# Nanobody substitutions against a Vibrio owensii protein

The target is a peptidoglycan-binding domain-containing protein from Vibrio owensii.

Target sequence: AMGNEIERATLSVGSRGDDVRELQLALNISPDGVFGSGDTLPALIEYQRDHKLTPDGVCGTSTWRSIECEVYGL

Starting nanobody, numbered sequentially rather than by an antibody scheme: QVQLVESGGGLVQAGGSLRLSCAASGYTDSIFIMGWFRQAPGKEREGVAAMSLITDRALYADSVKGRFTISRDKGKNTVYLQMDSLKPEDTATYYCAAVTYASYDGRYDHWGQGTQVTVSS

The predicted pose of the binder on its target:
């Protein structure tokens, strides 16, 4: 597939699917594709605090940009 | 283990095109990101393009947007970098890299040996 820069979905508790699996892999947690409050939420908040983002547990534009820089190297 | 082998580098005049390939072998089901990096002599290695193998979403450095395209062969873990409108400042060694599930911190944990791209003015 040809790669395009498509705007990312905002993810939060209750989100499901491959975007959540990608987030979970970037956070180095189990990639079950379900954004739950037991593992994904606290891991995301920890990431946000460690990278001086608002630790709101919402993976929006700022959090995705940080992950792209840190994990994807872009 | 995962092994990455790049090919397709060479010498090209400014304005020309090259297509780089990166073939992955070994435990390739463990790869979730493949990326291209480059390093010119005396400079830090920099990311060029990356692709999620989960979502097929691609990312590009600002300096290459509109000129470079990352893609993959879904039947094999081979990624490509189509480089069009090449400039002398694109001259570098280009490295393929992968992030696997075994990565301790979600960082690129496997790297190829690199392929040289030289763009003459």
């Amino acid at each position: 597939a040809m790669g395009n820069e498509i705007e990312r979905a905002t993810l939060s508790v209750g989100s499901r699917g491959d975007d959540v699996r990608e987030l979970q892999l970037a956070l180095n947690i189990s990639p079950d594709g379900v954004f739950g409050s037991g593992d994904t939420l606290p891991a995301l908040i920890e990431y946000q605090r460690d990278h001086k983002l608002t630790p709101d547990g919402v993976c929006g534009t700022s959090t995705w940009r940080s992950i792209e820089c840190e994990v994807y190297g872009l | 283990q995962v092994q990455l082998v790049e090919s397709g580098g060479g010498l090209v005049q400014a304005g020309g095109s090259l297509r780089l390939s990166c073939a992955a072998s070994g435990y390739t089901d463990s790869i979730f990101i493949m990326g291209w990096f480059r390093q010119a002599p005396g400079k830090e290695r920099e990311g060029v393009a990356a692709m999620s193998l989960i979502t097929d979403r691609a990312l590009y450095a600002d300096s290459v947007k509109g000129r470079f395209t990352i893609s993959r062969d879904k039947g094999k873990n081979t990624v490509y970098l189509q480089m069009d409108s090449l400039k002398p400042e694109d001259t570098a060694t280009y490295y393929c890299a992968a992030v696997t599930y075994a990565s301790y911190d979600g960082r690129y944990d496997h790297w190829g040996q690199g392929t040289q791209v030289t763009v003459s003015s």

All structures and changes in binding described here are computed predictions, not measurements.

## Step 1: S52→K and Y104→E

What happens with lysine at the binder's CDR2 position 52 and glutamate at CDR3 position 104?

Prediction: Affinity decreases sharply, and the parent sequence stays. In the parent, S52 hydrogen-bonds to target E22, while Y104 only grazes target N28. The variant cannot be placed reliably on the target. Lysine could complement E22 in charge but may be too long for the site, although either substitution could be responsible.

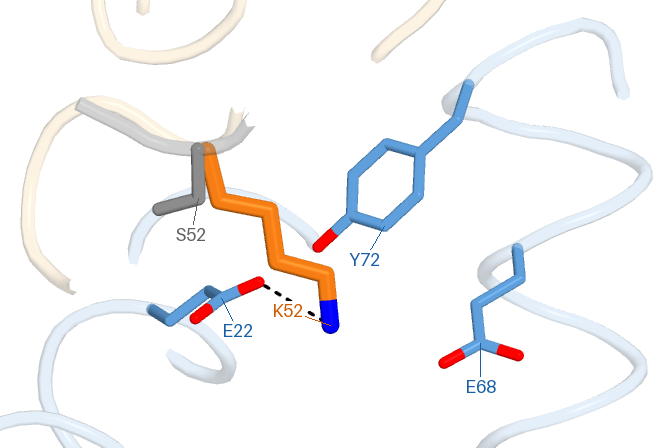
S52→K near target E22, E68 and Y72, with the old side chain gray, the new one orange and target residues blue. Each close-up shows one of several predicted models, with close polar atoms joined by dashes; the description keeps to bonds found in a majority of the models.

## Step 2: Y101→I

How does the binder fare with isoleucine in place of this CDR3 tyrosine?

Prediction: Affinity is essentially unchanged, so the parent sequence is kept. Y101 rests against L25 in a target helix, which the smaller isoleucine hardly reaches. Elsewhere, binder I54 gains contact with target R21, and binder A58 forms a backbone hydrogen bond with target N4. The ring at 101 appears dispensable.

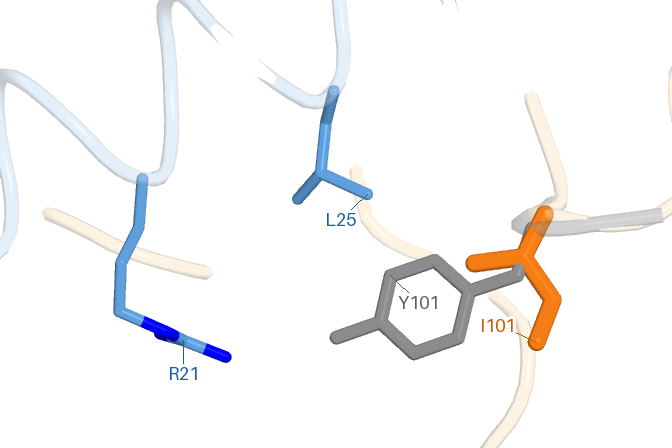
Y101→I beside target R21 and L25.

## Step 3: T55→I

What follows when a CDR2 threonine becomes isoleucine?

Prediction: The variant is less likely to bind, by the model, and is set aside. T55 lies against target D18 and E22 and hydrogen-bonds to E22. Isoleucine keeps both contacts but has no hydroxyl for the bond. Binder S52 also loses its bond to E22, which now forms a salt bridge with binder R57. This acidic patch seems to suit a small polar partner better than a hydrocarbon.

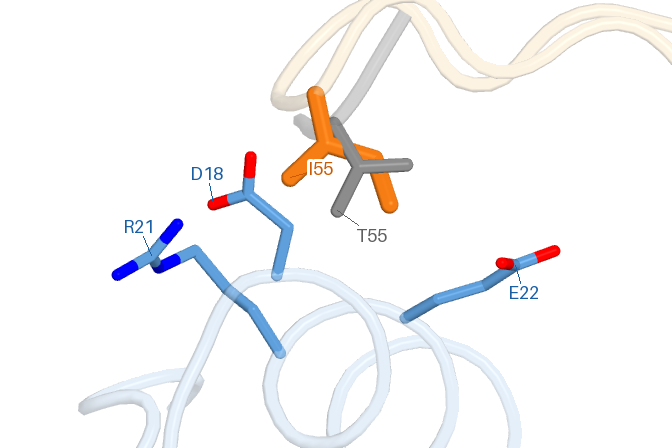
T55→I near target D18, R21 and E22, with the old binder laid onto the new pose.

## Step 4: S52→A and V99→L

What is the effect of alanine at 52 together with leucine at CDR3 position 99?

Prediction: Affinity increases, and both substitutions enter the parent sequence. A52 touches target E22 without the serine's hydrogen bond. L99, like the valine before it, only brushes target V71. Binder I54 gains contact with target R21, while binder A50 and A58 lose theirs with target Y72 and G3. These contacts do not explain the gain, and neither substitution can be credited alone.

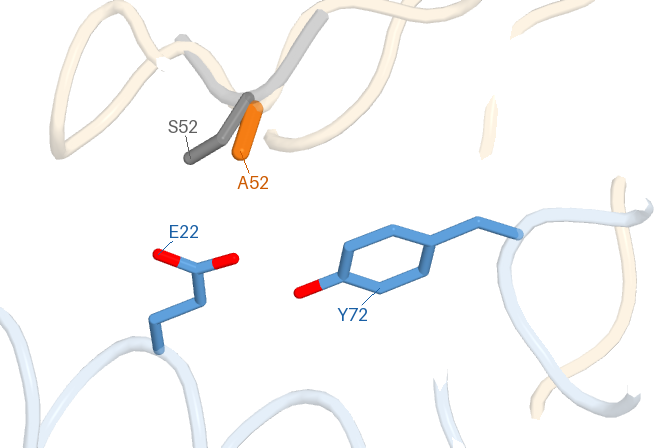
S52→A beside target E22 and Y72.

## Step 5: T55→A and L59→F

How does CDR2 respond to a smaller residue at 55 and a larger one at 59?

Prediction: A large decrease in affinity leaves the parent sequence in place. A55 loses the hydrogen bond to target E22 and only skims D19 and E22. L59 nestles among target I6, E68, Y72 and L74, whereas phenylalanine keeps E68 and Y72 but trades the two aliphatic partners for R8. A new salt bridge between binder K65 and target E5 apparently cannot offset these losses.

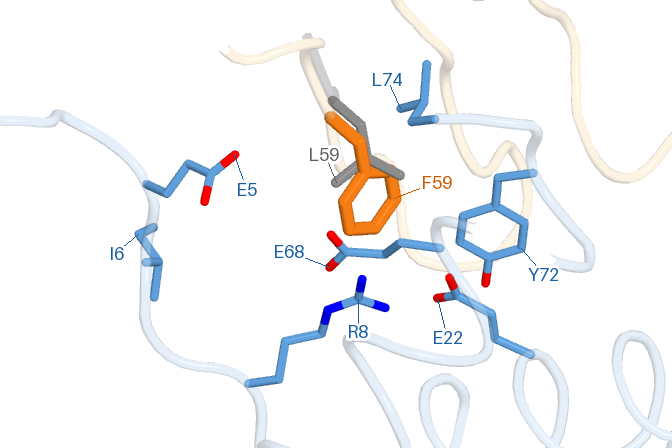
L59→F among target E5, I6, R8, E22, E68, Y72 and L74.

## Step 6: I54→H

What does histidine do at position 54 of CDR2?

Prediction: Affinity decreases, and I54 is retained. Isoleucine leans on target D18 and R21. Histidine contacts R21 and E22 and hydrogen-bonds to the backbone at D18 and E22, and binder R57 gains a salt bridge with E22. However, binder T55 loses both its contact and its hydrogen bond with E22. The new polar contacts may cost more than they give by displacing that threonine.

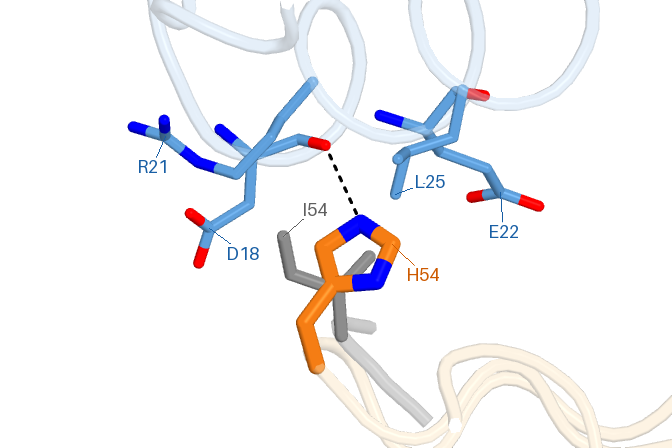
I54→H near target D18, R21, E22 and L25.

## Step 7: I54→V, Y101→N and G106→I

What comes of valine at 54, combined with asparagine at 101 and isoleucine at 106 in CDR3?

Prediction: By the model, this variant is more likely to bind, and it becomes the parent sequence. V54 keeps the contacts with target D18 and R21 and adds E22. N101 still meets target L25. Glycine at 106 scarcely reaches target N28 and V71, but isoleucine supplies a side chain that settles against N28. Binder F32 also gains target A26, and binder L99 closes onto target V71. A snugger fit is a plausible cause, though the three contributions cannot be separated.

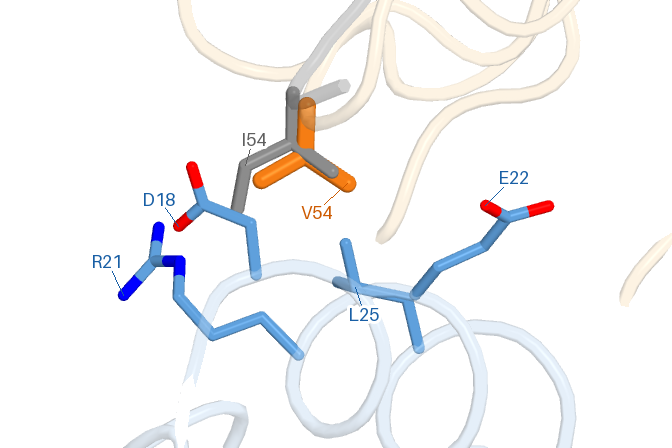
I54→V near target D18, R21, E22 and L25.

## Step 8: A52→R

How does arginine perform at position 52?

Prediction: Affinity falls steeply, so the parent sequence keeps A52. Alanine sits directly against target E22, and with arginine the model finds no dependable binding arrangement. This single substitution echoes the lysine variant of step 1. Position 52 probably lacks room for a long side chain, even one whose charge complements E22.

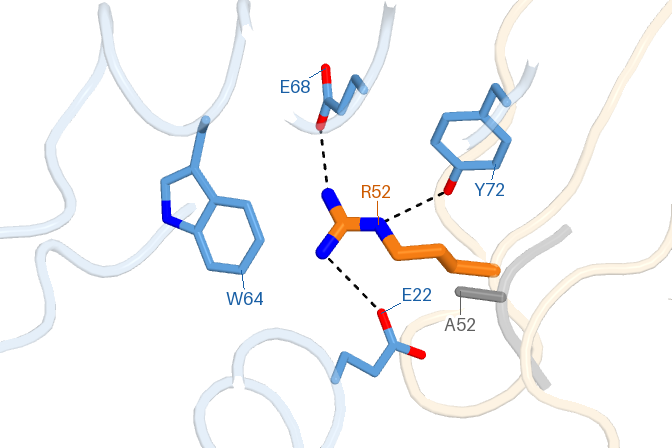
A52→R with target E22, W64, E68 and Y72.

## Step 9: Y104→K

What changes when the binder carries lysine at 104?

Prediction: Binding is about as likely as before, and the parent sequence stands. Both tyrosine and lysine make only glancing contact with target N28. Binder A52 gains target Y72, while binder F32 and L99 lose target A26 and V71. The side chain at 104 seems peripheral, which would explain its tolerance of such different chemistry.

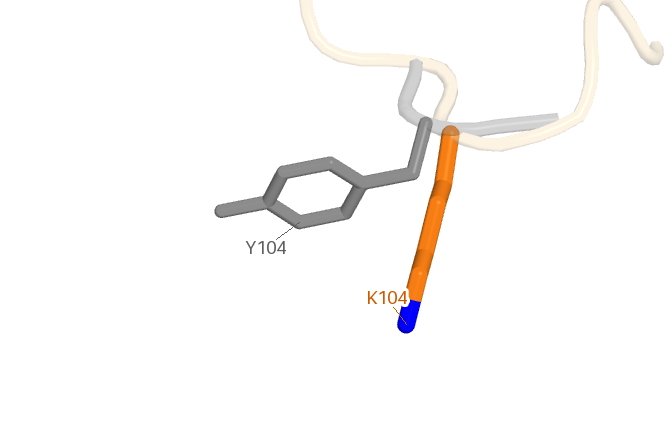
Y104→K, with no target residue close enough to be drawn.

## Step 10: T55→Y, D56→W and A58→L

What happens when three CDR2 residues become bulkier at once?

Prediction: The variant is far less likely to bind and is dropped. In the parent sequence, D56 and A58 have no consistent target contact, while T55 touches target D18 and hydrogen-bonds to E22. No trustworthy complex emerges for the variant. Crowding at 55 or a reshaped loop could be the cause, but the substitutions are not tested separately.

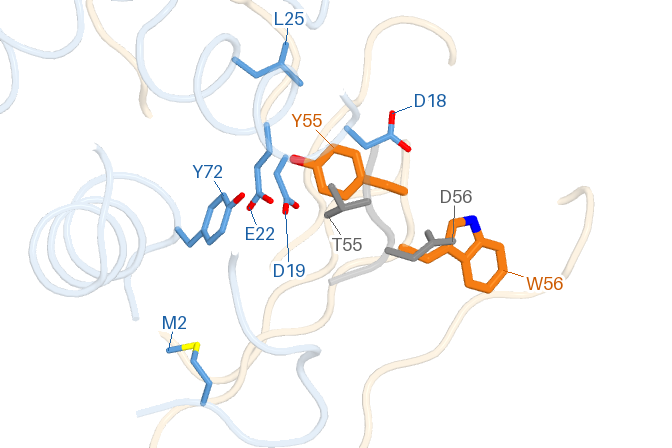
T55→Y and D56→W with target M2, D18, D19, E22, L25 and Y72.

## Step 11: L59→F, L99→K and I106→L

How do phenylalanine at 59, lysine at 99 and leucine at 106 work together?

Prediction: Affinity decreases, and none of the three is carried forward. F59 contacts target E68 and Y72, just as leucine does. The visible losses are in CDR3: K99 gives up the hydrophobic contact with target V71, and L106 leaves target N28 and only grazes A26 and V71. Looser CDR3 packing may account for the result, though F59 could contribute.

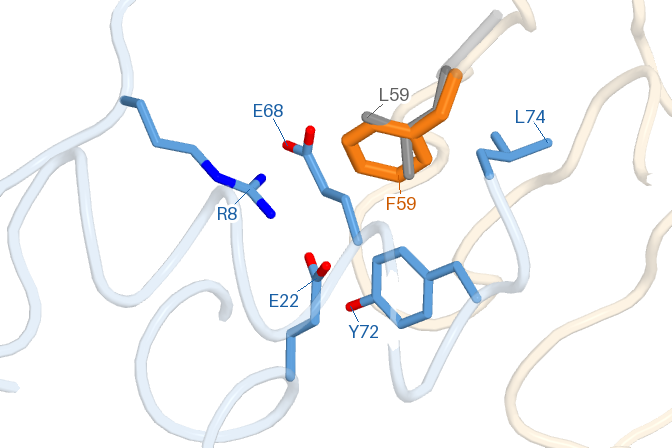
L59→F near target R8, E22, E68, Y72 and L74.

## Step 12: V54→A, R57→Y and I106→M

What results from alanine at 54, tyrosine at 57 and methionine at 106?

Prediction: The model makes binding less likely, so the parent sequence continues. A54 keeps target E22 but loses D18 and R21. R57 forms a salt bridge with target D19 while lying near the like-charged R8. Tyrosine removes both charge interactions, touches target I6 and R8, and hydrogen-bonds to the I6 backbone. M106 keeps target N28 and adds A26, but binder L99 loses target V71. The lost packing and salt bridge may together outweigh the additions.

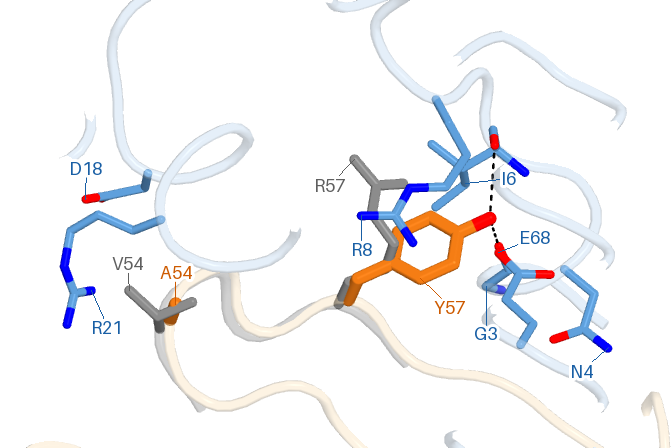
R57→Y and V54→A with target G3, N4, I6, R8, D18, R21 and E68.

## Step 13: F32→W

What does a larger aromatic ring do at this CDR1 position?

Prediction: There is no appreciable change in affinity, and F32 stays. Phenylalanine covers target L25, A26 and Y72, a largely hydrophobic surface spanning two helices. Tryptophan keeps all three and reaches V71, but binder L99 loses its own contact with V71. The extra bulk appears to redistribute packing without improving it.

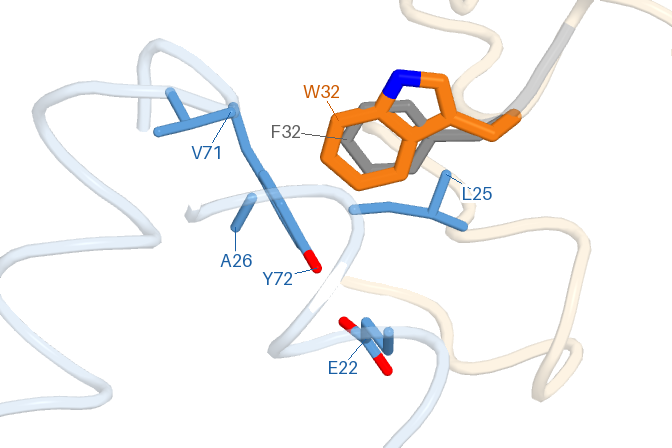
F32→W near target E22, L25, A26, V71 and Y72.

## Step 14: A50→S, M51→G and T55→E

How does the binder fare with serine, glycine and glutamate at these CDR2 positions?

Prediction: Affinity decreases greatly, and the parent sequence is unchanged. A50 only brushes target L74, M51 has no regular target contact, and T55 hydrogen-bonds to target E22. The variant's placement is too uncertain to read contacts from. Glutamate would bring negative charge toward target D18 and E22, and glycine could loosen the base of the loop. Both explanations remain inferences.

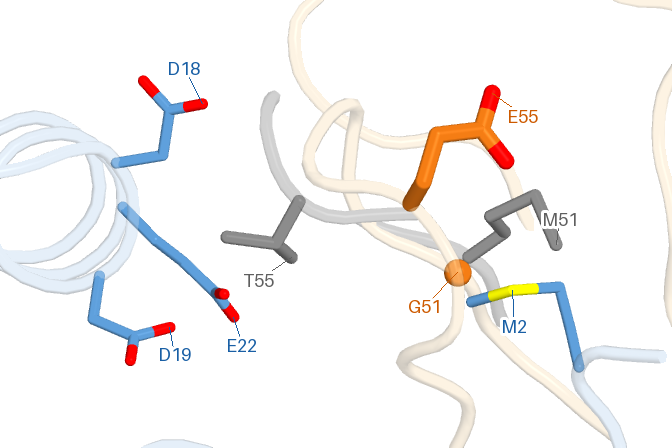
T55→E and M51→G with target M2, D18, D19 and E22, the variant laid onto the earlier design's pose.

## Step 15: F32→W and L99→E

What happens when tryptophan at 32 is paired with glutamate at 99?

Prediction: Affinity goes down, and the pair is not adopted. W32 makes the same contacts as in step 13. E99 retains only a faint contact with target V71, and binder I106 loses target N28, although binder R107 gains V71. Because F32→W alone is neutral in this parent sequence, the decrease points to L99→E. A carboxylate is probably a poor neighbor for the target's valine.

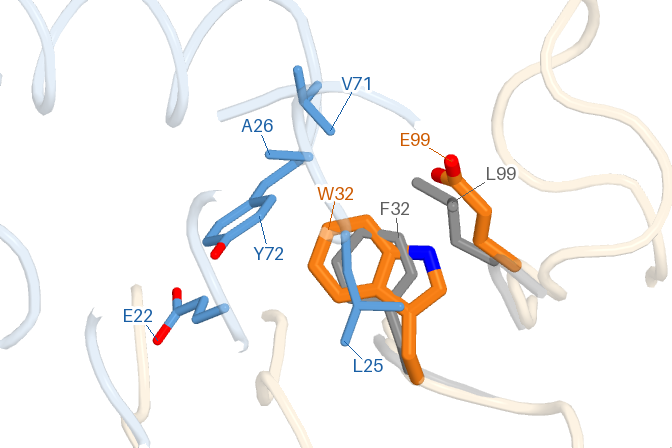
F32→W and L99→E near target E22, L25, A26, V71 and Y72.

## Step 16: A52→S

What is the effect of returning position 52 to serine?

Prediction: Affinity increases, and S52 joins the parent sequence. Alanine simply touches target E22, whereas serine hydrogen-bonds to it. Binder L99 also shifts from target V71 to Y72. Serine probably suits the site because it offers a hydroxyl with very little added bulk. This casts doubt on alanine having helped in step 4, although the surrounding sequence now differs.

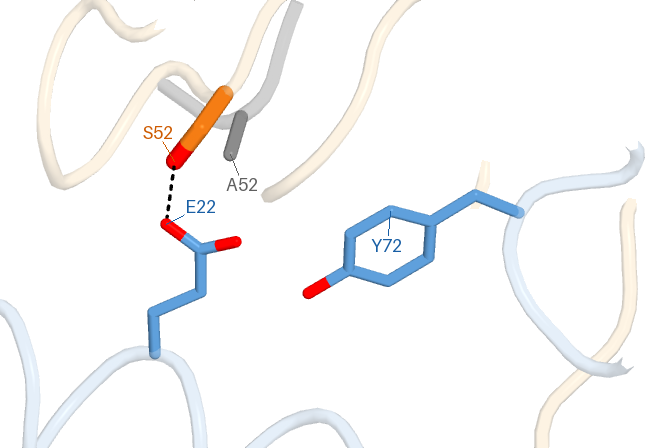
A52→S beside target E22 and Y72.

## Step 17: L99→W

How does tryptophan compare with leucine at 99?

Prediction: The variant is less likely to bind, so L99 remains. Leucine contacts target Y72, and tryptophan reaches both V71 and Y72. Yet binder F32, N101 and I106 lose target A26, L25 and N28, respectively, and binder K65 approaches the like-charged target R65. The large ring may improve its own packing while prying its neighbors away.

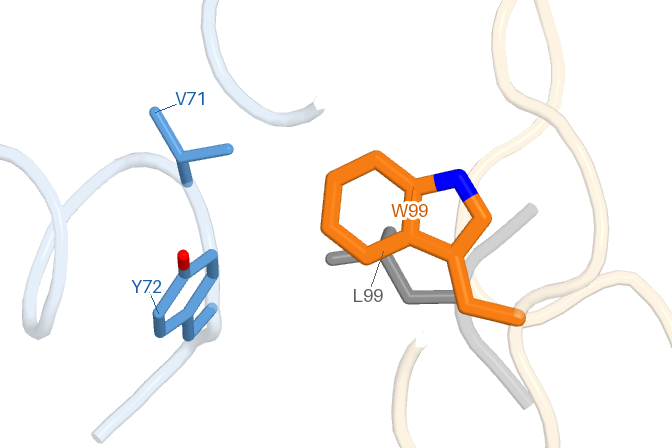
L99→W beside target V71 and Y72.

## Step 18: R57→K and Y104→F

What follows from conservative substitutions at 57 and 104?

Prediction: Affinity holds roughly level, and the parent sequence is kept. Here R57 lies against the like-charged target R8. Lysine instead touches target I6, hydrogen-bonds to the E7 backbone and forms a salt bridge with D19. Position 104 keeps its backbone hydrogen bond to target N28, which needs no tyrosine hydroxyl. The contacts look more favorable and do not explain the absence of a gain.

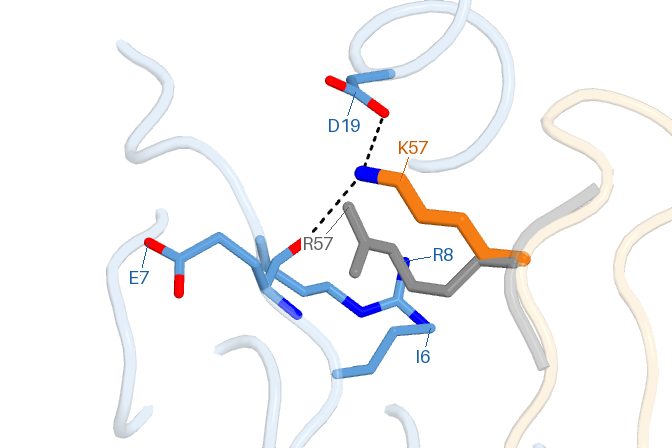
R57→K near target I6, E7, R8 and D19.

## Step 19: I33→M, T55→Q and D105→H

What comes of methionine at CDR1 position 33, glutamine at 55 and histidine at CDR3 position 105?

Prediction: Affinity decreases, and the parent sequence stays. M33 preserves the contact with target Y72, and position 105 remains marginally in touch with target N28. Q55 keeps the hydrogen bond to target E22 and adds one to D19, but binder V54 loses target R21 and E22. The longer side chain may push its neighbor off the helix, though the other substitutions could share responsibility.

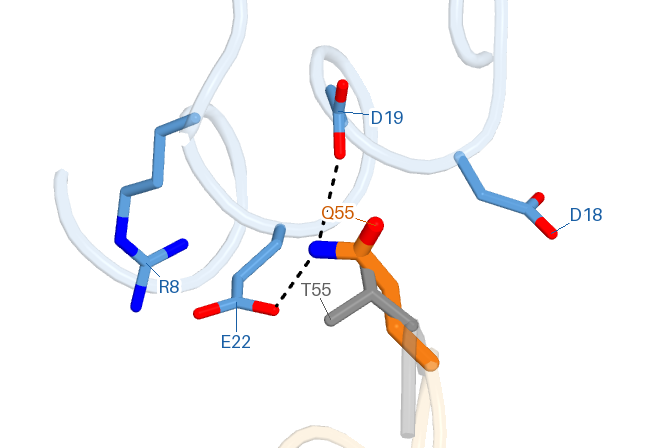
T55→Q near target R8, D18, D19 and E22.

## The final design

The best design overall is the parent sequence from step 16. It carries I54→V, V99→L, Y101→N and G106→I, with position 52 back at serine. Its predicted affinity is much higher than that of the starting nanobody, and its interface is modelled with confidence.

Final sequence: QVQLVESGGGLVQAGGSLRLSCAASGYTDSIFIMGWFRQAPGKEREGVAAMSLVTDRALYADSVKGRFTISRDKGKNTVYLQMDSLKPEDTATYYCAALTNASYDIRYDHWGQGTQVTVSS

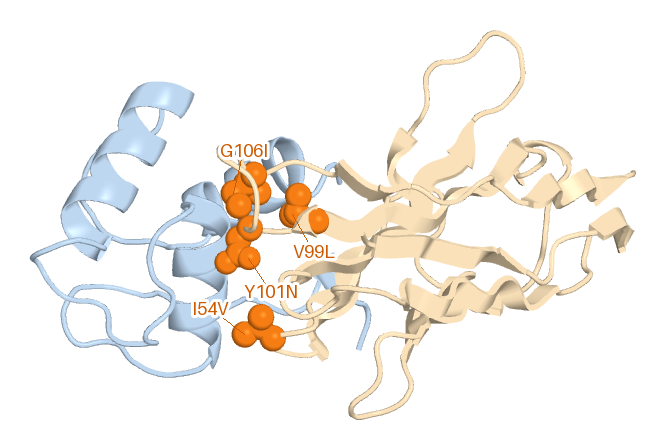
The whole final complex, with the target pale blue, the binder pale orange and side chains that differ from the start shown as orange spheres.

## What the predictions favor

Against the target helix bearing D18, R21 and E22, the predictions favor compact CDR2 side chains. Binder S52 and T55 each offer a hydroxyl to E22, while V54 provides a small branched surface that touches all three residues. Every variant that replaces T55 fares worse, though only isoleucine is tested alone.

Around target L25, A26, V71 and Y72, the predictions favor hydrophobic side chains that fit together. These are an aromatic at binder 32, with I33, L59, L99 and Y108 gathered around Y72, and Y108 also hydrogen-bonding to its backbone. Binder I106 against target N28 and N101 against target L25 complete the interface, although their individual contributions are unresolved. The binder's side chain at 104 is flexible in identity, and either arginine or lysine appears acceptable at 57.

The predictions argue against long basic residues at binder 52, histidine at 54, loss of the hydroxyl at 55, and charge or a large ring at 99. Against this target, an added contact seems to help only when neighboring residues can keep theirs.